Scientist: The target is a DUF4926 domain-containing protein from Acidithiobacillus.

Target sequence: MIQELDTVILVQDYPDRGLVKGELGAVVMVHDGGKAFEVEFVTLAGDTLGVLTLPADEVRPISTRDVPHVRVA

Starting minibinder: ESLLQQARRPLRRLRRLAAEPEPDVEEVLRTIREAKGKFGALFAELEREGRFSIAAEINFRAFLAAIKRAAAKSPEIARRAKEIMDSPN

In silico complex, binder last:
Amino acid sequence: MIQELDTVILVQDYPDRGLVKGELGAVVMVHDGGKAFEVEFVTLAGDTLGVLTLPADEVRPISTRDVPHVRVA
Amino acid sequence: ESLLQQARRPLRRLRRLAAEPEPDVEEVLRTIREAKGKFGALFAELEREGRFSIAAEINFRAFLAAIKRAAAKSPEIARRAKEIMDSPN
């Protein structure tokens, strides 16, 4: 069960928000018993790129098989 | 309780304080000090184990973002939070 401050990954692009599939974020709020999450995406410098409220099926937890990448925002 | 969960408690509290219009300055600074200490312990342990944790990295970025939000509420918070974070140990 995804909880507050768990790391999640976008499963699709959000071009109007400048975010792409594979972006990593922290859950900052759990809505509707886990049916939606508020997720914050932050640069290495601590600048918030965005905070999105997303249906649960539009994110997934990280796994040990994931390969992290760096994207310049 | 894991070191990551220990860091998450003060991080969660800081995020709530930073959302307040006029957060208590001393409470914010105390919470920043606590979170810094917990993240420091977490990263020191990961280093000793030769490990990398993406969750720790993401939560530390969230901590930095929360500090910036709290600092925006008060010049005193901004100045004193910087002193805390710039402190070598």

Colleague: All structures and effects on binding here are computed, not measured.

Scientist: Binder I58, on helix 3, rests against target T7, L24, G25 and A26. What does I58K do?

Colleague: Predicted affinity falls sharply, and no reliable bound arrangement emerges. This uncharged strand surface probably cannot compensate for burying lysine's charge.

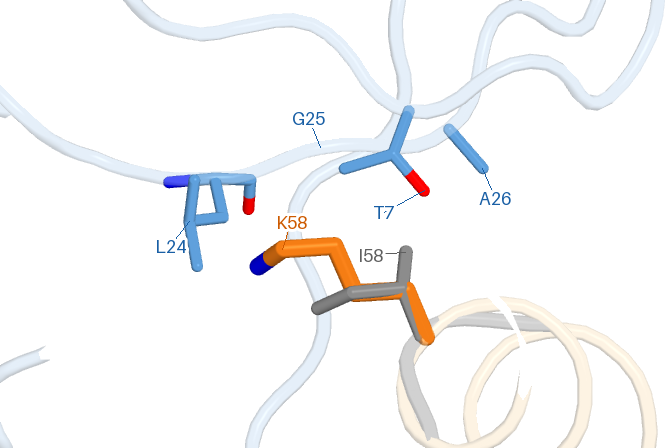
I58K overlaid on the earlier pose near target T7, L24, G25 and A26, with the old side chain gray, the new orange and target residues blue. In every panel, a dashed line is a polar contact in that particular model; the text goes by what most predictions agree on, which may be fewer bonds.

Scientist: Binder R61 lies against target V42 and L44. What about R61I?

Colleague: It is predicted to be very harmful, leaving the binder's placement uncertain. Those neighbors are hydrophobic, but branched isoleucine may fit them less easily than arginine's flexible stem.

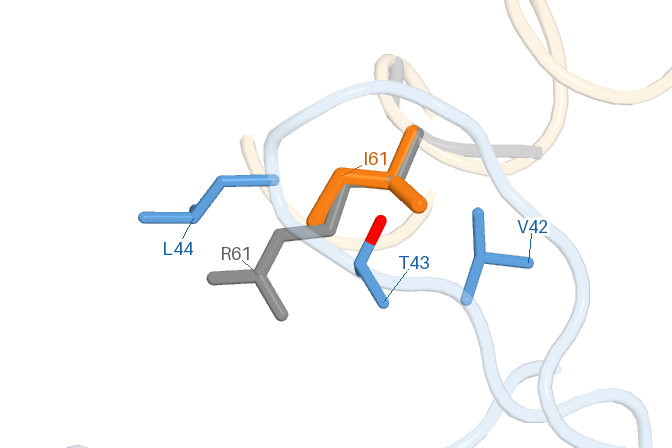
R61I overlaid on the earlier pose beside target V42, T43 and L44.

Scientist: R8K+R61L also changes helix 1's R8, which touches target L5, hydrogen-bonds to its backbone and forms a salt bridge with target D6. The result?

Colleague: A steep fall in predicted affinity, with no dependable pose. Leucine may share isoleucine's difficulty, though either mutation could be responsible.

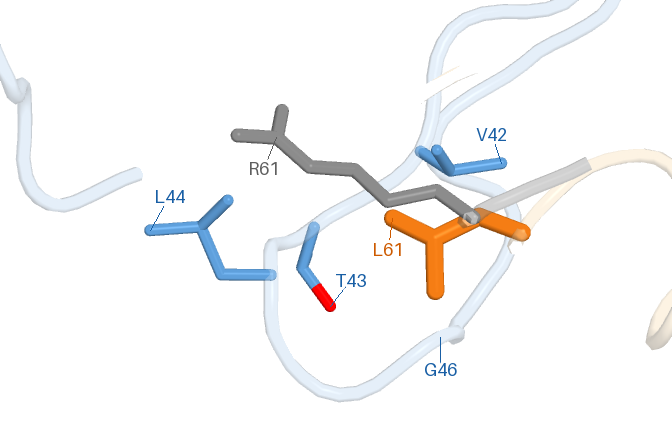
R61L beside target V42, T43, L44 and G46.

Scientist: How does I58H fare on the patch around target L24?

Colleague: It is predicted to be very harmful, and the complex is poorly defined. Histidine's polar ring may lack partners where isoleucine offers nonpolar contact.

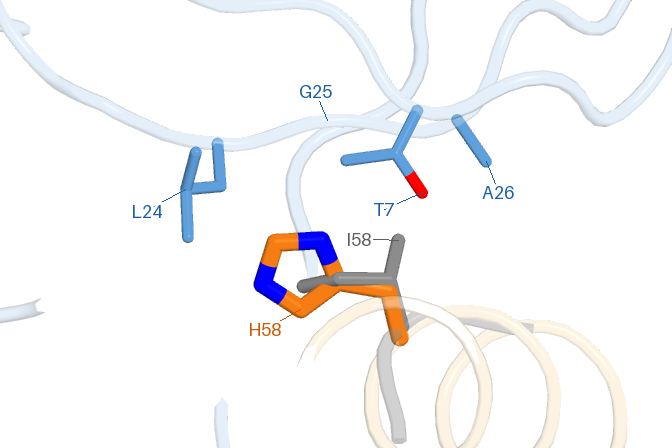
I58H overlaid on the earlier pose near target T7, L24, G25 and A26.

Scientist: Binder R15 touches target V28 and pairs with target E40, while binder N59 hydrogen-bonds to the target's L5 backbone. What happens with R15H+N59V?

Colleague: Predicted affinity drops heavily, without a trustworthy pose. Valine's side chain cannot hydrogen-bond and histidine is mostly uncharged, so either loss could matter.

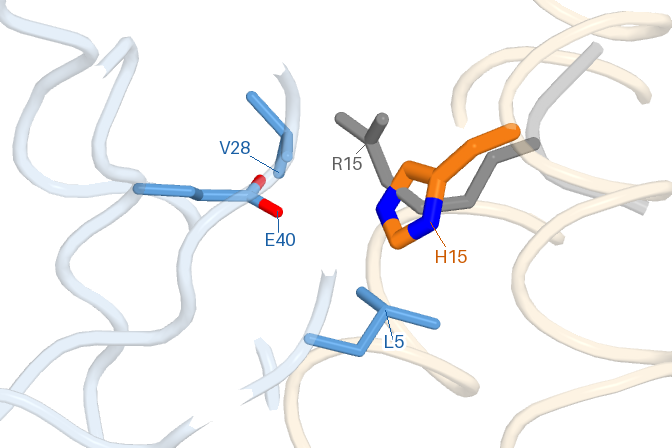
R15H near target L5, V28 and E40.

Scientist: And R61W, where arginine meets target V42 and L44?

Colleague: The prediction is very harmful, with no settled placement. Perhaps this site accommodates bulky hydrophobic groups poorly.

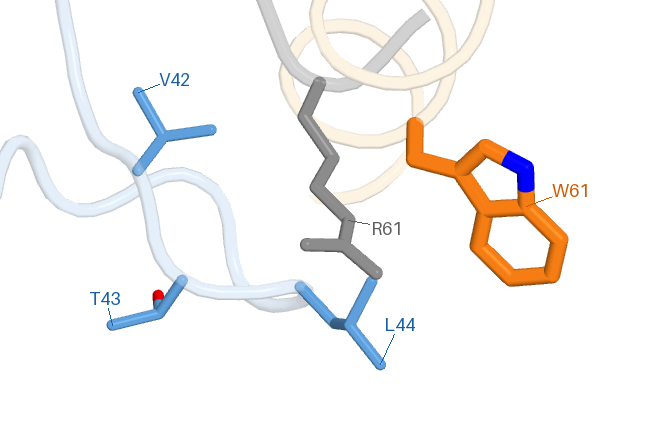
R61W beside target V42, T43 and L44.

Scientist: R15H+R61G replaces the arginines facing target E40 and L44. How does that mutant compare?

Colleague: It is predicted to be harmless, about level with the working design. Binder H15 keeps target V28 without the salt bridge, and G61 only grazes the target. Both arginines seem dispensable, casting suspicion on N59V in the earlier pair. The starting sequence remains the working design.

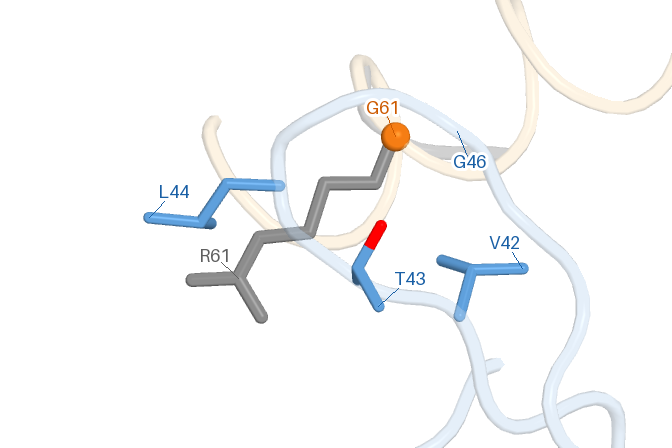
R61G beside target V42, T43, L44 and G46.

Scientist: Binder R8 engages target L5 and D6, while binder A55 just brushes target T7. What about R8K+A55E?

Colleague: Predicted affinity rises, and this becomes the working design. K8 preserves arginine's contacts, E55 settles against target T7, and binder R61 gains a hydrogen bond to the target's V42 backbone. Added contact may outweigh E55's proximity to the negative target D6, but neither mutation can be credited alone.

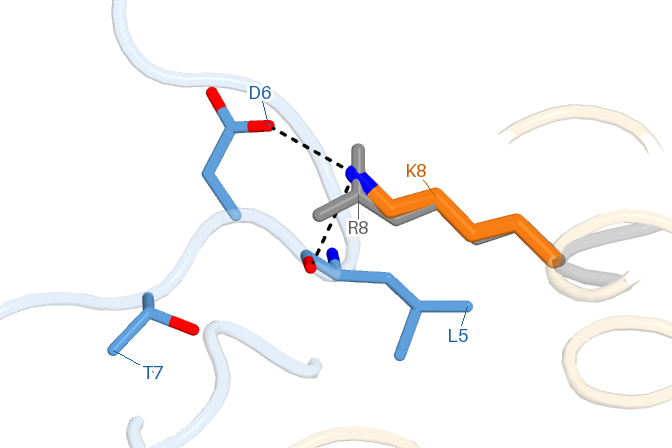
R8K near target L5, D6 and T7.

Scientist: Binder L11 sits against target L5. What does L11K do?

Colleague: Predicted affinity plunges, and no convincing complex forms. A charge probably disrupts the hydrophobic contact between the two leucines.

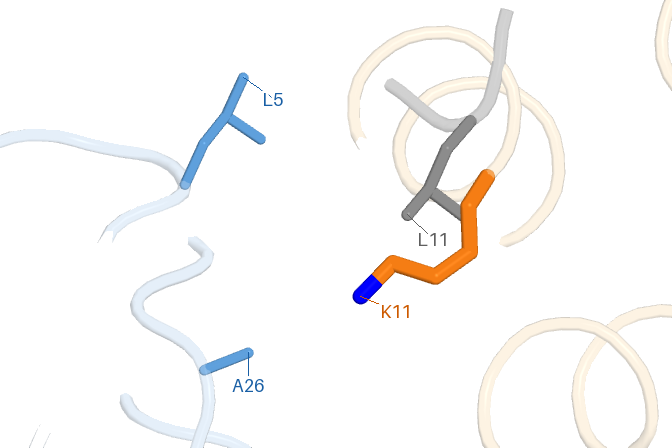
L11K near target L5 and A26.

Scientist: And A65Q, where alanine touches target V42?

Colleague: It is predicted to be very harmful, with the pose left uncertain. There may be too little room for a longer side chain.

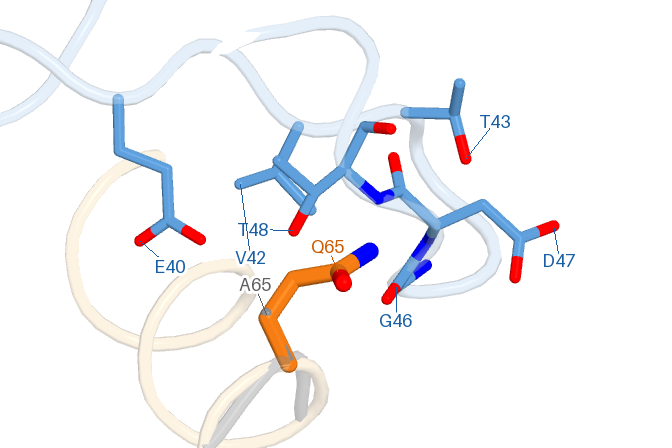
A65Q overlaid on the earlier pose near target E40, V42 and T48.

Scientist: R15F+E55K changes the arginine at target V28 and E40, and the glutamate near target D6 and T7. What follows?

Colleague: Predicted affinity falls. F15 contacts target L5 and V28, K55 meets target I62, and binder K8 and R61 lose their backbone hydrogen bonds to the target. Those losses and the missing salt bridge may outweigh relief of the charge repulsion.

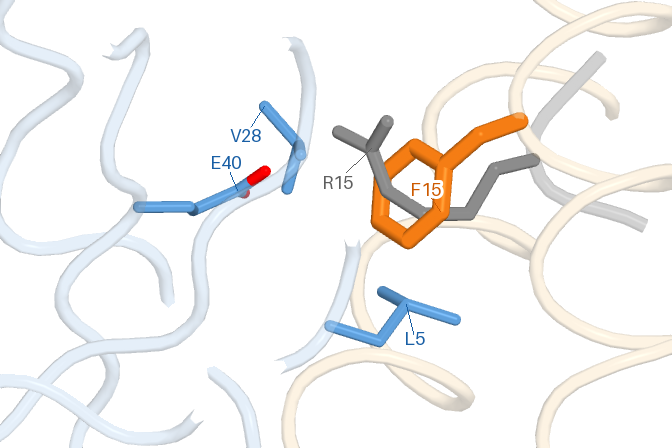
R15F near target L5, V28 and E40.

Scientist: What if L11W enlarges the residue touching target L5?

Colleague: That is predicted to be very harmful. Tryptophan still reaches target L5, but binder R15 trades its salt bridge with target E40 for a backbone hydrogen bond. The large ring probably displaces its neighbors.

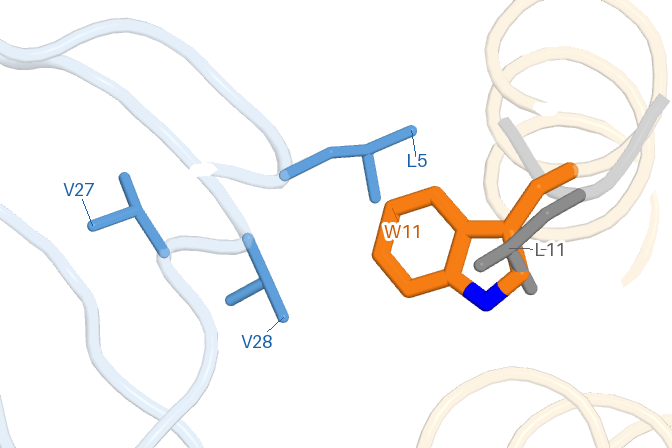
L11W near target L5, V27 and V28.

Scientist: How about A65K, replacing the alanine against target V42?

Colleague: Predicted affinity falls a long way. K65 pairs with target E40, but the binder shifts and its R15 switches from target E40 to E4. As with glutamine, crowding seems likely, so a new salt bridge need not be a net gain.

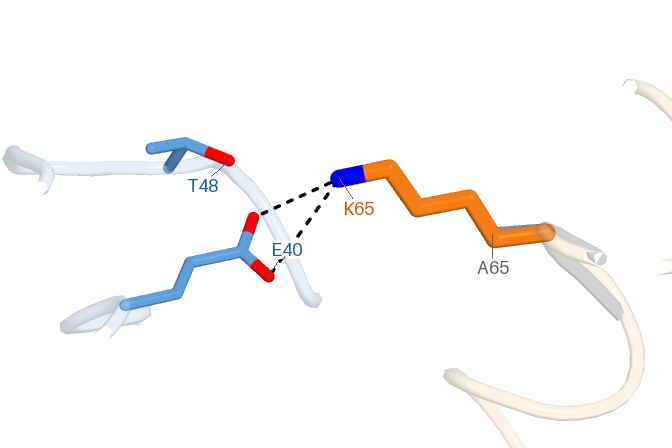
A65K near target E40 and T48, with the old binder overlaid on the new pose.

Scientist: Binder R69 forms a salt bridge with target E40 and a hydrogen bond with target T48. What does R69N do?

Colleague: The predicted harm is large. Asparagine makes no lasting contact, and binder R15 also loses target E40. Arginine's reach and charge probably secure this region.

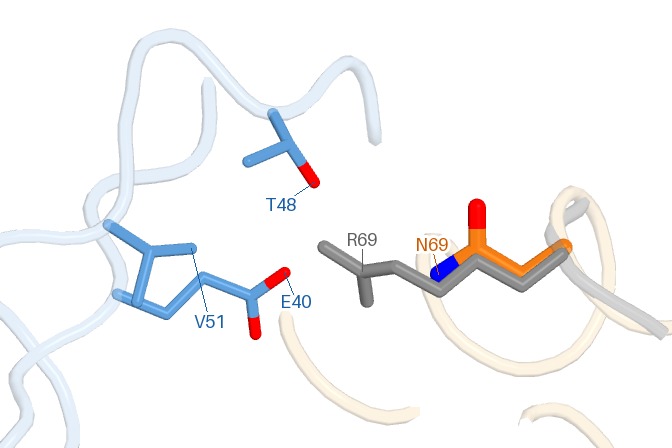
R69N near target E40, T48 and V51.

Scientist: Binder A62 scarcely reaches target A26 and E40. And A62V?

Colleague: It is predicted to be helpful and joins the working design. V62 contacts target V42, and binder R61 hydrogen-bonds to the target's L44 backbone, although I58 keeps only target L24. Valine probably fills a small hydrophobic gap.

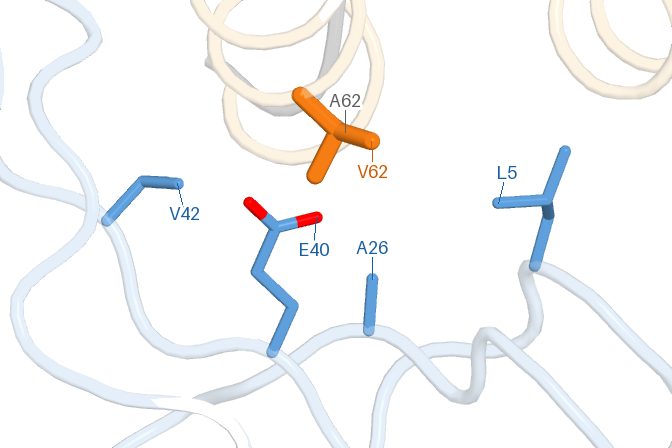
A62V near target L5, A26, E40 and V42.

Scientist: L11T+V62F alters residues resting on target L5 and V42. How does it fare?

Colleague: Predicted affinity drops sharply. T11 still touches target L5, and F62 spreads over target A26, V28, E40 and V42, so the contacts alone don't explain it. Threonine may be too polar, or phenylalanine too large.

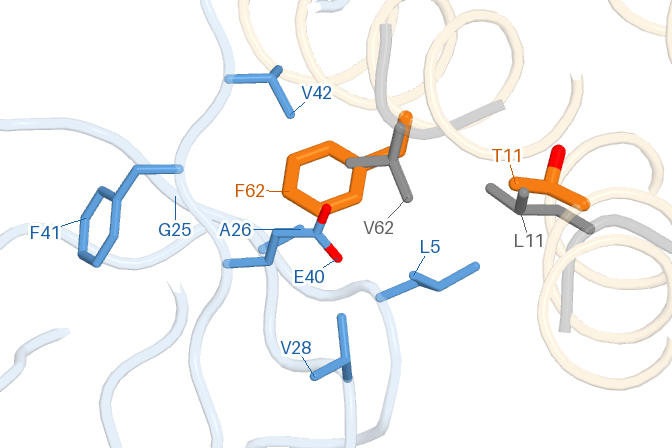
V62F and L11T near target L5, A26, V28, E40 and V42.

Scientist: Binder P10 has no persistent target contact, and I58 touches target L24. What about P10R+I58Y?

Colleague: Predicted affinity is essentially unchanged, so the working design stays. R10 finds no stable partner, while Y58 covers target T7, L24, G25 and A26 and hydrogen-bonds to the target backbone at L24 and V42. A polar group may be acceptable here when it finds partners.

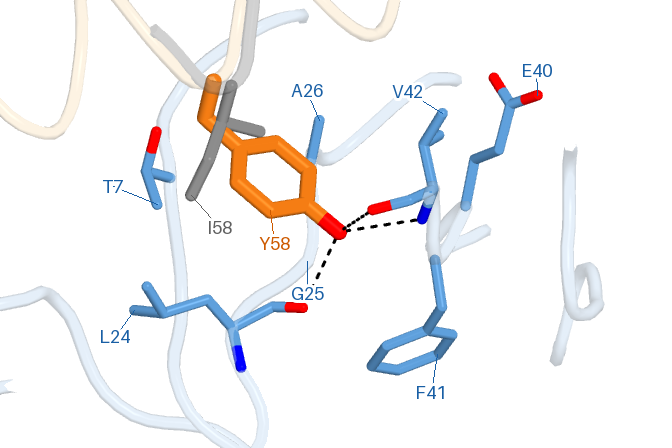
I58Y near target T7, L24, G25, A26 and V42.

Scientist: Binder R15 engages target V28 and E40, and binder R61 lies along target V42, L44 and G46. What does R15V+R61S do?

Colleague: It is predicted to be harmless but brings no gain, and is not kept. V15 retains target V28 and S61 retains target V42. Again, smaller residues seem tolerated at these two positions together.

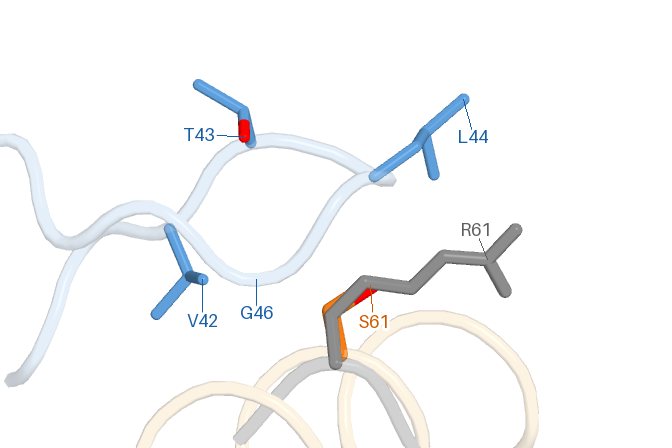
R61S beside target V42, T43, L44 and G46.

Scientist: Which design is best overall?

Colleague: R8K+A55E+A62V, with predicted affinity far above the start: ESLLQQAKRPLRRLRRLAAEPEPDVEEVLRTIREAKGKFGALFAELEREGRFSIEAEINFRVFLAAIKRAAAKSPEIARRAKEIMDSPN

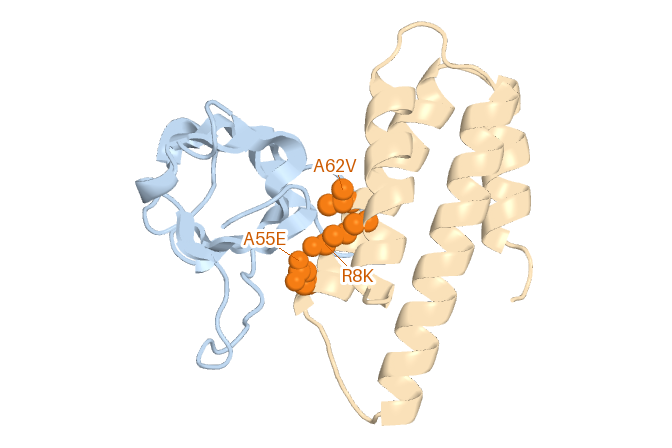
The final complex, with the target pale blue, the binder pale orange and side chains differing from the start as orange spheres.

Scientist: What does this target want from a binder?

Colleague: The predictions favor closely fitted hydrophobic contacts bordered by positive charges. On binder helix 1, that means leucine at 11 against target L5, with a positive residue at 8 beside target D6. On helix 3, they favor isoleucine or possibly tyrosine at 58 against target L24, valine at 62 against target V42, a small alanine at 65, and arginine at 69 reaching target E40 and T48. Binder N59's hydrogen bond to the target backbone is probably worth keeping, while E55 is supported only together with K8.

They disfavor lysine or tryptophan at binder position 11, lysine or histidine at 58, longer side chains at 65, and bulky hydrophobic residues at 61, where arginine or something small is tolerated.